# Shaping a minibinder against an ACT domain

The binder covers a face of β-strands and an adjoining helix near the C-terminus of its target, an ACT domain-containing protein from the Parcubacteria group. This surface mixes nonpolar, polar and charged side chains.

Target sequence: MKTINKNISAEKNFPIITVIGEDSKGIVAQISNLLWKKNVNIEEIKQGVIKGRFFMVMAVNLTQANIDFQGLAKELKLLGKKINLDISLYNKEVFTTINNI

The starting design, a 93-residue minibinder with four helices: SEEEEEELLAEAVIEVFSSIVEAMYEGKEPDFDAVDRLLESAKDLGDDFDDAVERILKKRAEEIAKGMSEENRKQLEALTKAFIKFVKEARNQ

In silico complex, binder last:
């Protein structure tokens, strides 16, 4: 018989920002500035360089943000277009489902 | 067979890429060197490898999408496209 622990904190379902593109100075600073202006908290950040390309994943917290998911996704896409990076926002469930492939 | 080997390498790349998000929530260090080595092993496979990654990821994404909301389905499609583009660009170093 399998027991499911329902007391795990479900509030860790933070949206995920992905950043992919040419490695350049100031990427993290520019994204963090946007998030700060929208009162979006950064909960976790992992970054690295793969084959010379910058790769970053951020978990963010919108509970006190002055922007909703759709608005933030639009702002991030616009920033990515401006600085020539692929910047996107996803629900965590999208990544969790891929990990189970 | 050559198709089978190509498929296994593509699957390994997909799996390691997916682990980066998982590492975020588990406090583990992503193995970026493993991704580099896999992509280097695939560099001579050219467009056939890129096509294999696209084919496999799209098939898996379609199976998973059956249980998703329309919004998450659109996000999965966008993520899939971004990953395919990354693999292709990384191999053209």
């Amino acid at each position: 018989m399998k027991t499911i622990n329902k007391n795990i904190s479900a509030e860790k379902n933070f949206p995920i920002i992905t950043v992919i593109g040419e490695d350049s100075k100031g990427i993290v600073a520019q994204i963090s500035n946007l998030l700060w202006k929208k009162n979006v908290n950064i909960e976790e950040i992992k970054q690295g360089v793969i084959k010379g390309r910058f790769f970053m994943v951020m978990a963010v917290n919108l509970t006190q943000a002055n922007i909703d998911f759709q608005g933030l996704a639009k702002e991030l896409k616009l920033l990515g277009k401006k600085i020539n990076l692929d910047i996107s926002l996803y629900n965590k469930e999208v990544f969790t489902t891929i990990n189970n492939i | 067979s050559e198709e089978e080997e190509e498929e296994l390498l593509a699957e390994a790349v997909i799996e390691v890429f997916s682990s980066i998000v998982e590492a975020m929530y588990e406090g583990k260090e992503p193995d970026f060197d493993a991704v580099d080595r896999l992509l280097e092993s695939a560099k001579d496979l050219g467009d056939d490898f890129d096509d294999a990654v696209e084919r496999i990821l799209k098939k898996r994404a379609e199976e998973i999408a059956k249980g998703m909301s329309e919004e998450n389905r659109k996000q999965l499609e966008a993520l899939t496209k971004a990953f395919i583009k990354f693999v292709k660009e990384a191999r053209n170093q």

All structures and changes in binding described here are predictions, not measurements. Each mutant is compared with its parent, the best design so far. Swapped residues are always the binder's, and the residues they touch are the target's.

## The binder's helices and the target's terminal helix

Problem: Phe17 rests on target Phe55, and Glu22 grazes Asn99. What comes of changing phenylalanine 17 to tryptophan and glutamate 22 to aspartate?

Solution: The mutant is predicted to bind more weakly. Trp17 still meets Phe55 and Asp22 hydrogen-bonds to Asn99, but binder Met24 loses Ala59. The larger ring may disturb nearby packing, though neither swap is tested alone.

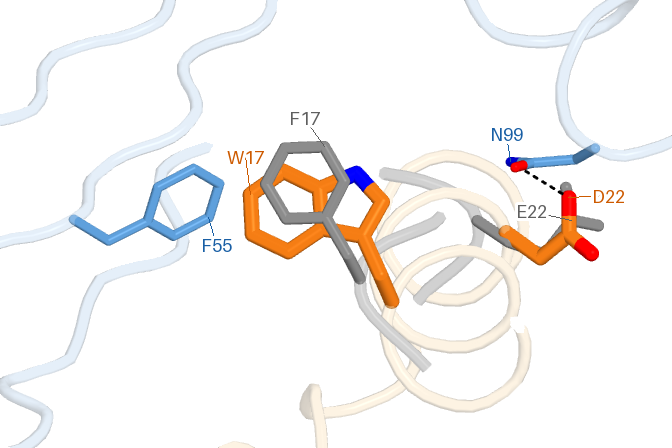
Phenylalanine 17 to tryptophan and glutamate 22 to aspartate, with old side chains gray, new ones orange, and target Phe55 and Asn99 blue. Throughout, dashed lines are the polar contacts of just the one model drawn; the description keeps to bonds found in a majority of the models.

Problem: Gln75 lies against target Phe69, Tyr90, Asn91 and Val94, hydrogen-bonding to the Asn91 backbone. How does glutamine 75 to isoleucine fare?

Solution: Predicted binding is far weaker. The mutant cannot be placed reliably on the target, so its contacts are unknown. Isoleucine's branched side chain cannot hydrogen-bond, which suggests that glutamine's reach and amide matter here.

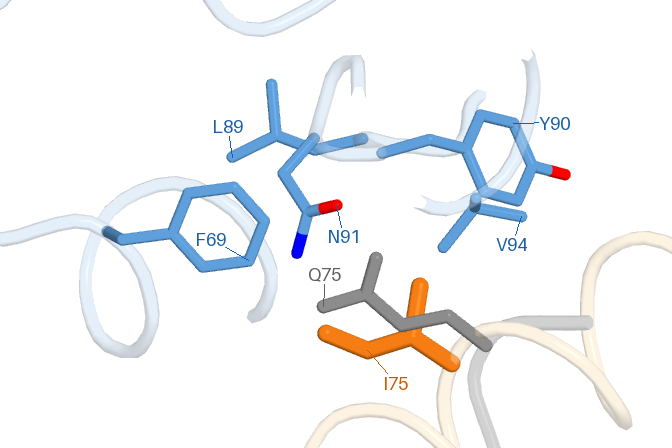
Glutamine 75 to isoleucine, with target Phe69, Tyr90, Asn91 and Val94.

Problem: Leu39 touches target Lys51, and Arg60 touches Ile101. What about leucine 39 to arginine with arginine 60 to tyrosine?

Solution: This pair is expected to bind more weakly. Tyr60 hydrogen-bonds to the Ile98 backbone, but Arg39 finds no lasting partner and the binder shifts. Repulsion between arginine and the positive Lys51 may contribute.

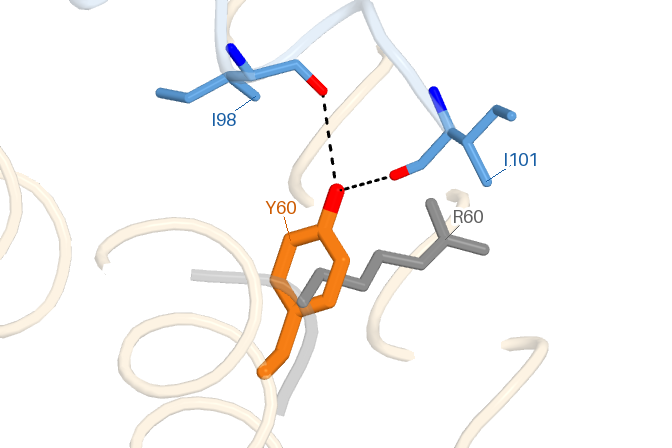
Arginine 60 to tyrosine, with target Ile98 and Ile101.

Problem: Leu57 has no regular contact, while Ile64 meets target Thr97 and Ile101. What follows from leucine 57 to methionine and isoleucine 64 to lysine?

Solution: Predicted binding is essentially unchanged. Met57 reaches Ile98, and Lys64 lies against Thr97 and Asn100. Lysine's hydrocarbon stem may stand in for isoleucine. The starting design remains the parent.

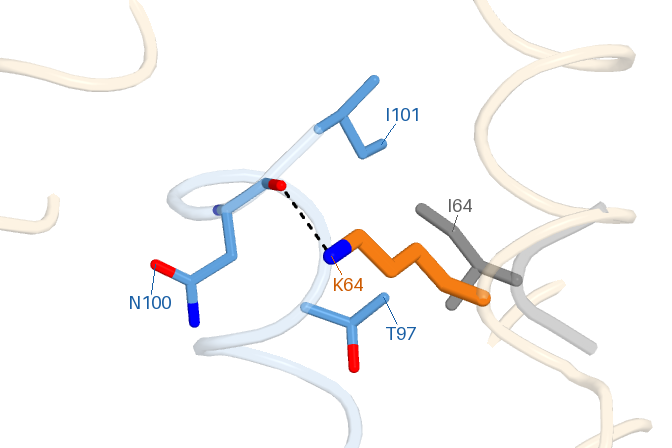
Isoleucine 64 to lysine, with target Thr97, Asn100 and Ile101.

## The strand face and its surroundings

Problem: Glu6 makes no lasting contact, and Ala82 only brushes target Asp86 and Tyr90. What do glutamate 6 to methionine and alanine 82 to glutamine do?

Solution: The mutant is predicted to bind more tightly and becomes the parent. Gln82 hydrogen-bonds to Thr18, Tyr90 and both the side chain and backbone of Asp86, and also touches target Ile20. Met6 engages nothing, so the likelier cause is glutamine reaching polar groups that alanine cannot.

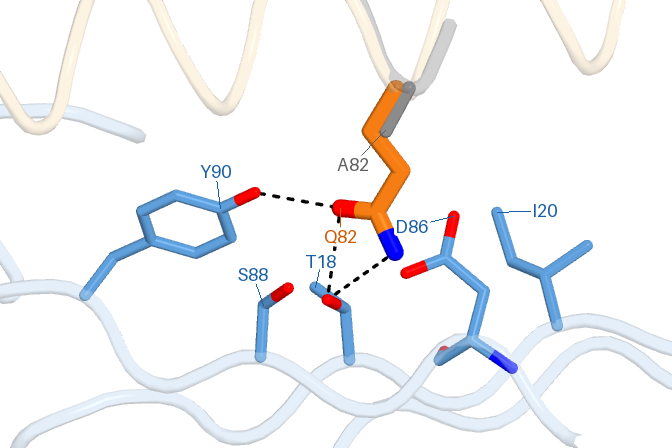
Alanine 82 to glutamine, with target Thr18, Ile20, Asp86 and Tyr90.

Problem: Asp36 hydrogen-bonds to the backbone of target Lys51, and Gln82 holds the network just described. How does binding respond to aspartate 36 to tyrosine and glutamine 82 to methionine?

Solution: It is predicted to weaken sharply. Tyr36 touches Lys51 and Met82 touches target Thr18 and Ile20, but the hydrogen bonds at both sites vanish. Packing alone seems a poor substitute, although the two losses cannot be separated.

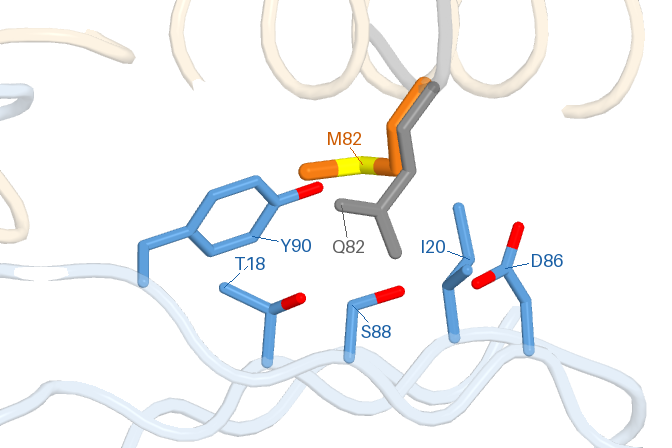
Glutamine 82 to methionine, with target Thr18, Ile20, Asp86 and Tyr90.

Problem: Glu15 has no consistent partner, and Pro30, in a loop, touches target Lys46. What happens with glutamate 15 to leucine and proline 30 to phenylalanine?

Solution: Tighter binding is predicted, and both swaps carry forward. Neither new side chain settles on the target. Lys46 gains contact with binder Ile20 and loses its salt bridge to binder Glu29. These contacts do not explain the gain.

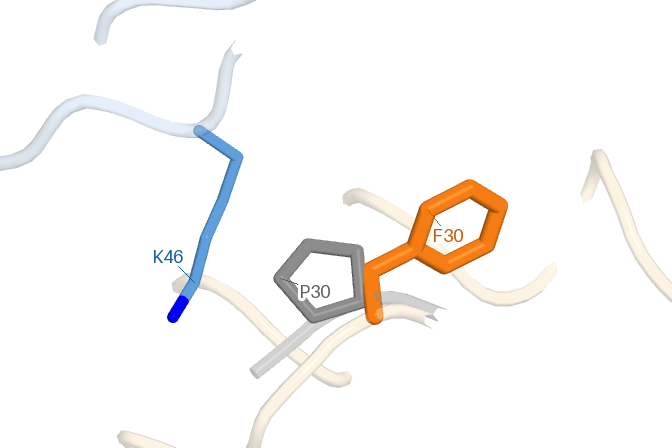
Proline 30 to phenylalanine, with target Lys46.

Problem: Ser19 skims target Asn99, and Ile64 now touches Thr97, Ile98 and Ile101. What is the effect of serine 19 to tyrosine and isoleucine 64 to alanine?

Solution: The mutant is predicted to bind about as well as the parent, which stays. Tyr19 also just skims Asn99, and Ala64 keeps only Thr97. Taken with the lysine result, this suggests that position 64 is tolerant.

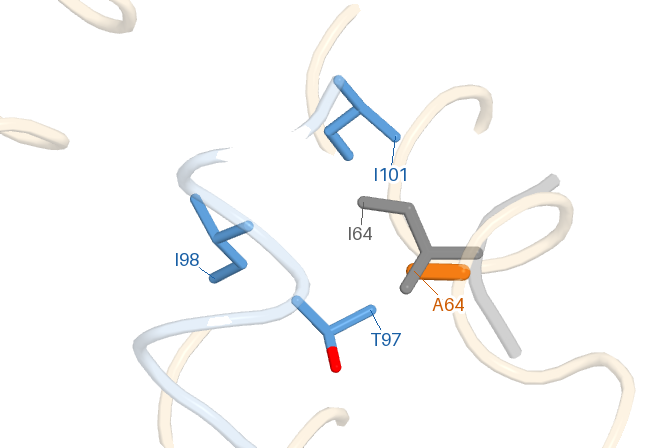
Isoleucine 64 to alanine, with target Thr97, Ile98 and Ile101.

## The strands around target Lys46 and Phe55

Problem: Met24 sits against target Glu44, Lys46, Val57 and Ala59, while Phe32 covers Lys46, Gln47, Gly48, Ile50 and Phe55. What results from methionine 24 to lysine and phenylalanine 32 to glutamine?

Solution: This mutant is predicted to bind far more weakly. Lys24 only grazes Lys46, while Gln32 keeps Gly48 and hydrogen-bonds to the Val49 backbone. Lost nonpolar packing is the probable cause, perhaps compounded by placing two lysines close together.

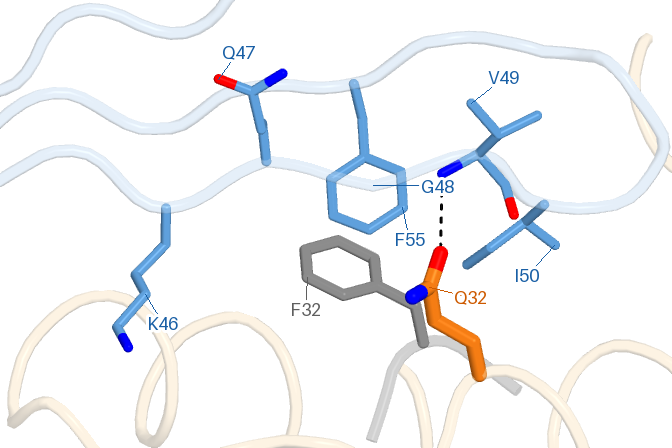
Phenylalanine 32 to glutamine, with target Lys46, Gly48, Val49, Ile50 and Phe55.

Problem: Met24 occupies that same site, and Arg60 touches target Ile101. How about methionine 24 to phenylalanine with arginine 60 to leucine?

Solution: Predicted binding falls steeply. Phe24 keeps methionine's partners and adds Ile16 and Met58, but Leu60 loses its contact, binder Phe17 leaves Phe55, and binder Tyr25 loses a hydrogen bond to the Phe14 backbone. A rigid ring may displace its neighbours even as it touches more of the target.

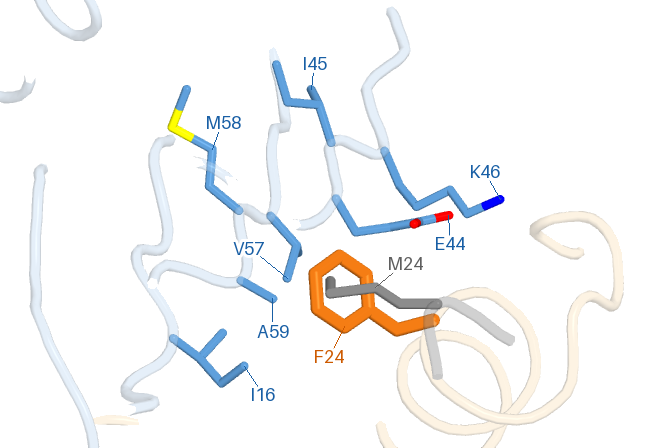
Methionine 24 to phenylalanine, with target Ile16, Glu44, Lys46, Val57, Met58 and Ala59.

Problem: Phe32 and Phe86 both touch target Ile50 and Phe55, and Phe86 also meets target Ile20. What do phenylalanine 32 to tryptophan and phenylalanine 86 to glutamine bring?

Solution: Much weaker binding is predicted. Trp32 retains all the old ring's partners. Gln86 hydrogen-bonds to Arg53 but gives up Ile50 and Phe55, and binder Gln82 loses its bond to the Asp86 backbone. An amide probably suits this nonpolar patch poorly, though tryptophan's bulk may also cost something.

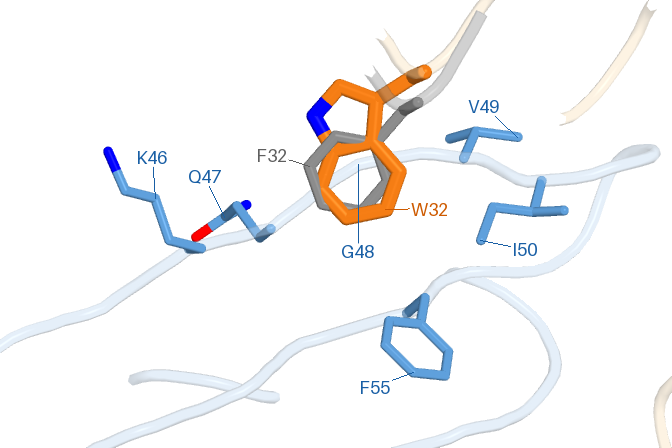
Phenylalanine 32 to tryptophan, with target Lys46, Gln47, Gly48, Ile50 and Phe55.

## The binder's first helix and its neighbours

Problem: Val21 rests on target Phe95. What does valine 21 to serine do on its own?

Solution: The mutant is predicted to bind more tightly and becomes the parent. Ser21 touches Phe95 and Thr96, with no hydrogen bond seen. Binder Ile20 trades Lys46 for Phe95, binder Ala23 gains Lys46, and binder Met24 gains Ile16. The smaller side chain plausibly lets the helix settle more snugly.

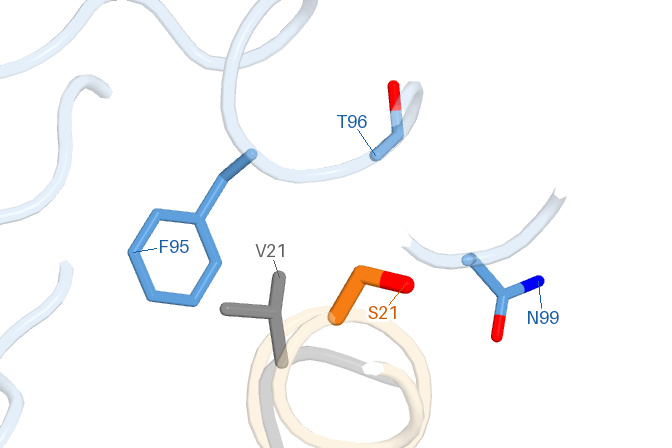
Valine 21 to serine, with target Phe95, Thr96 and Asn99.

Problem: Tyr25 hydrogen-bonds to the target's Phe14 backbone and touches Ile16, Lys92 and Thr96, while Phe32 covers its usual strand patch. What follows from tyrosine 25 to glycine and phenylalanine 32 to leucine?

Solution: Binding is computed to be weaker. Gly25 makes a backbone hydrogen bond to Glu44 but loses tyrosine's contacts, and Leu32 no longer reaches Lys46 or Gln47. Both swaps cover less surface, and glycine may also loosen the helix.

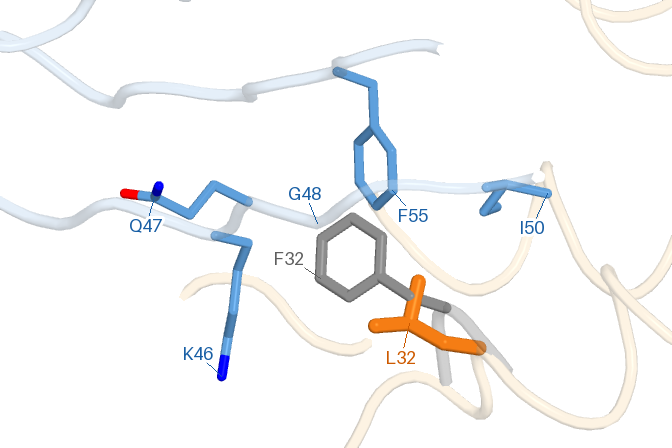
Phenylalanine 32 to leucine, with target Lys46, Gln47, Gly48, Ile50 and Phe55.

Problem: Phe86 lies on target Ile20, Ile50 and Phe55, sharing the latter two with Phe32. What if phenylalanine 32 to leucine is paired with phenylalanine 86 to methionine?

Solution: The mutant is predicted to bind more weakly. Leu32 again misses Lys46 and Gln47, and Met86 keeps only target Ile20. Being nonpolar appears insufficient here, perhaps because flat rings span the strands better.

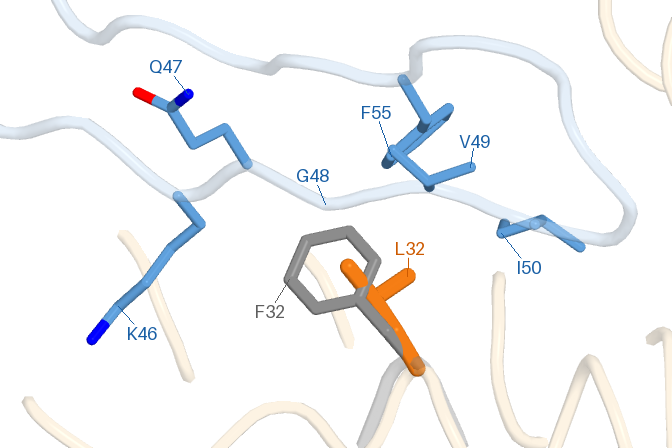
Phenylalanine 32 to leucine, with target Lys46 through Ile50 and Phe55.

Problem: Glu26 has no lasting contact, and Ile64 meets target Thr97, Ile98 and Ile101. How do glutamate 26 to lysine and isoleucine 64 to lysine fare?

Solution: Predicted binding holds level, and the parent is kept. Lys26 remains unengaged, while Lys64 keeps Thr97 and Ile101. Both positions probably have enough exposure to water to accommodate a positive charge.

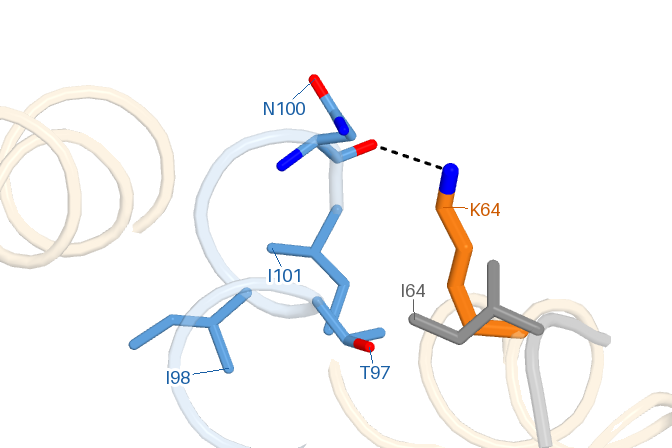
Isoleucine 64 to lysine, with target Thr97, Ile98 and Ile101.

Problem: Ser18 brushes target Ile98 and Asn99, and binder Ile20 nestles against Phe55, Val57 and Phe95. What comes of serine 18 to leucine and isoleucine 20 to alanine?

Solution: Weaker binding is expected. Leu18 makes fuller contact with Ile98 and Asn99, but Ala20 retains only Phe95. The added contact apparently cannot repay the loss of a side chain that bridges the target's strands and helix.

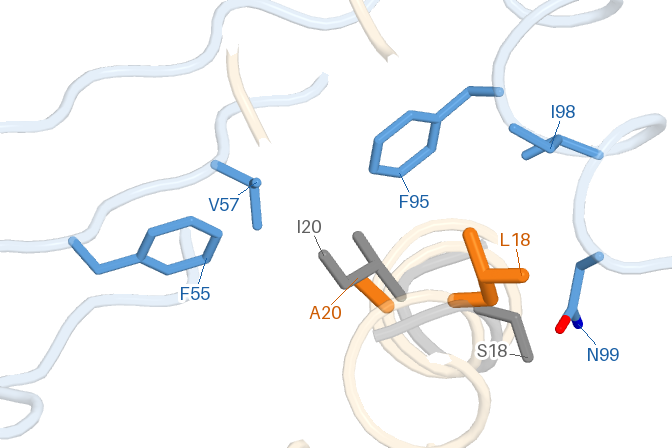
Isoleucine 20 to alanine and serine 18 to leucine, with target Phe55, Val57, Phe95, Ile98 and Asn99.

Problem: Met24 touches target Ile16, Glu44, Lys46, Val57, Met58 and Ala59, and Gln82 bonds to Thr18, Asp86 and Tyr90. What about methionine 24 to glutamine and glutamine 82 to isoleucine?

Solution: The mutant is predicted to bind much more weakly. Gln24 hydrogen-bonds to the Glu44 backbone but loses Lys46 and Met58, and Ile82 touches only target Ile20. Both sites are probably mismatched, with an amide among largely nonpolar groups and a hydrocarbon facing polar ones.

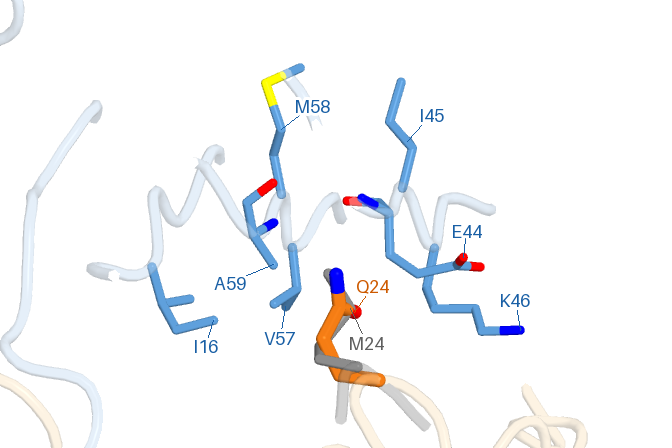
Methionine 24 to glutamine, with target Ile16, Glu44, Lys46, Val57, Met58 and Ala59.

## The whole interface

The best design combines glutamate 6 to methionine, glutamate 15 to leucine, valine 21 to serine, proline 30 to phenylalanine and alanine 82 to glutamine. Its modelled interface is confident, and it is predicted to bind far more tightly than the start.

Final sequence: SEEEEMELLAEAVILVFSSISEAMYEGKEFDFDAVDRLLESAKDLGDDFDDAVERILKKRAEEIAKGMSEENRKQLEALTKQFIKFVKEARNQ

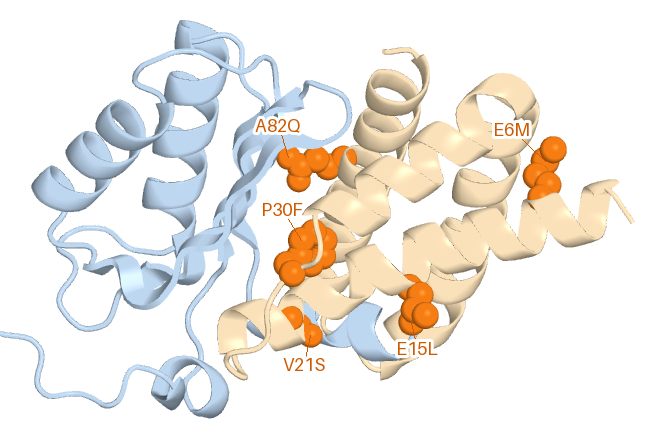
The final complex, with the target pale blue, the binder pale orange, and side chains that differ from the start as orange spheres.

Most swaps come in pairs, so individual preferences are largely inferred. Over the target's strands, the predictions favor well-fitted nonpolar side chains on the binder: Ile20, a flexible Met24, and the rings of Phe32 and Phe86, with Tyr25 alongside. They favor a small serine at binder position 21, and glutamines at 75 and 82, where the target offers hydrogen-bond partners. Binder position 64 appears to accept varied side chains.

The predictions argue against replacing either glutamine with a nonpolar residue, putting a charge, amide or rigid ring at position 24, or trimming the side chains that cover the strands. An added hydrogen bond does not appear to compensate for lost packing on this target.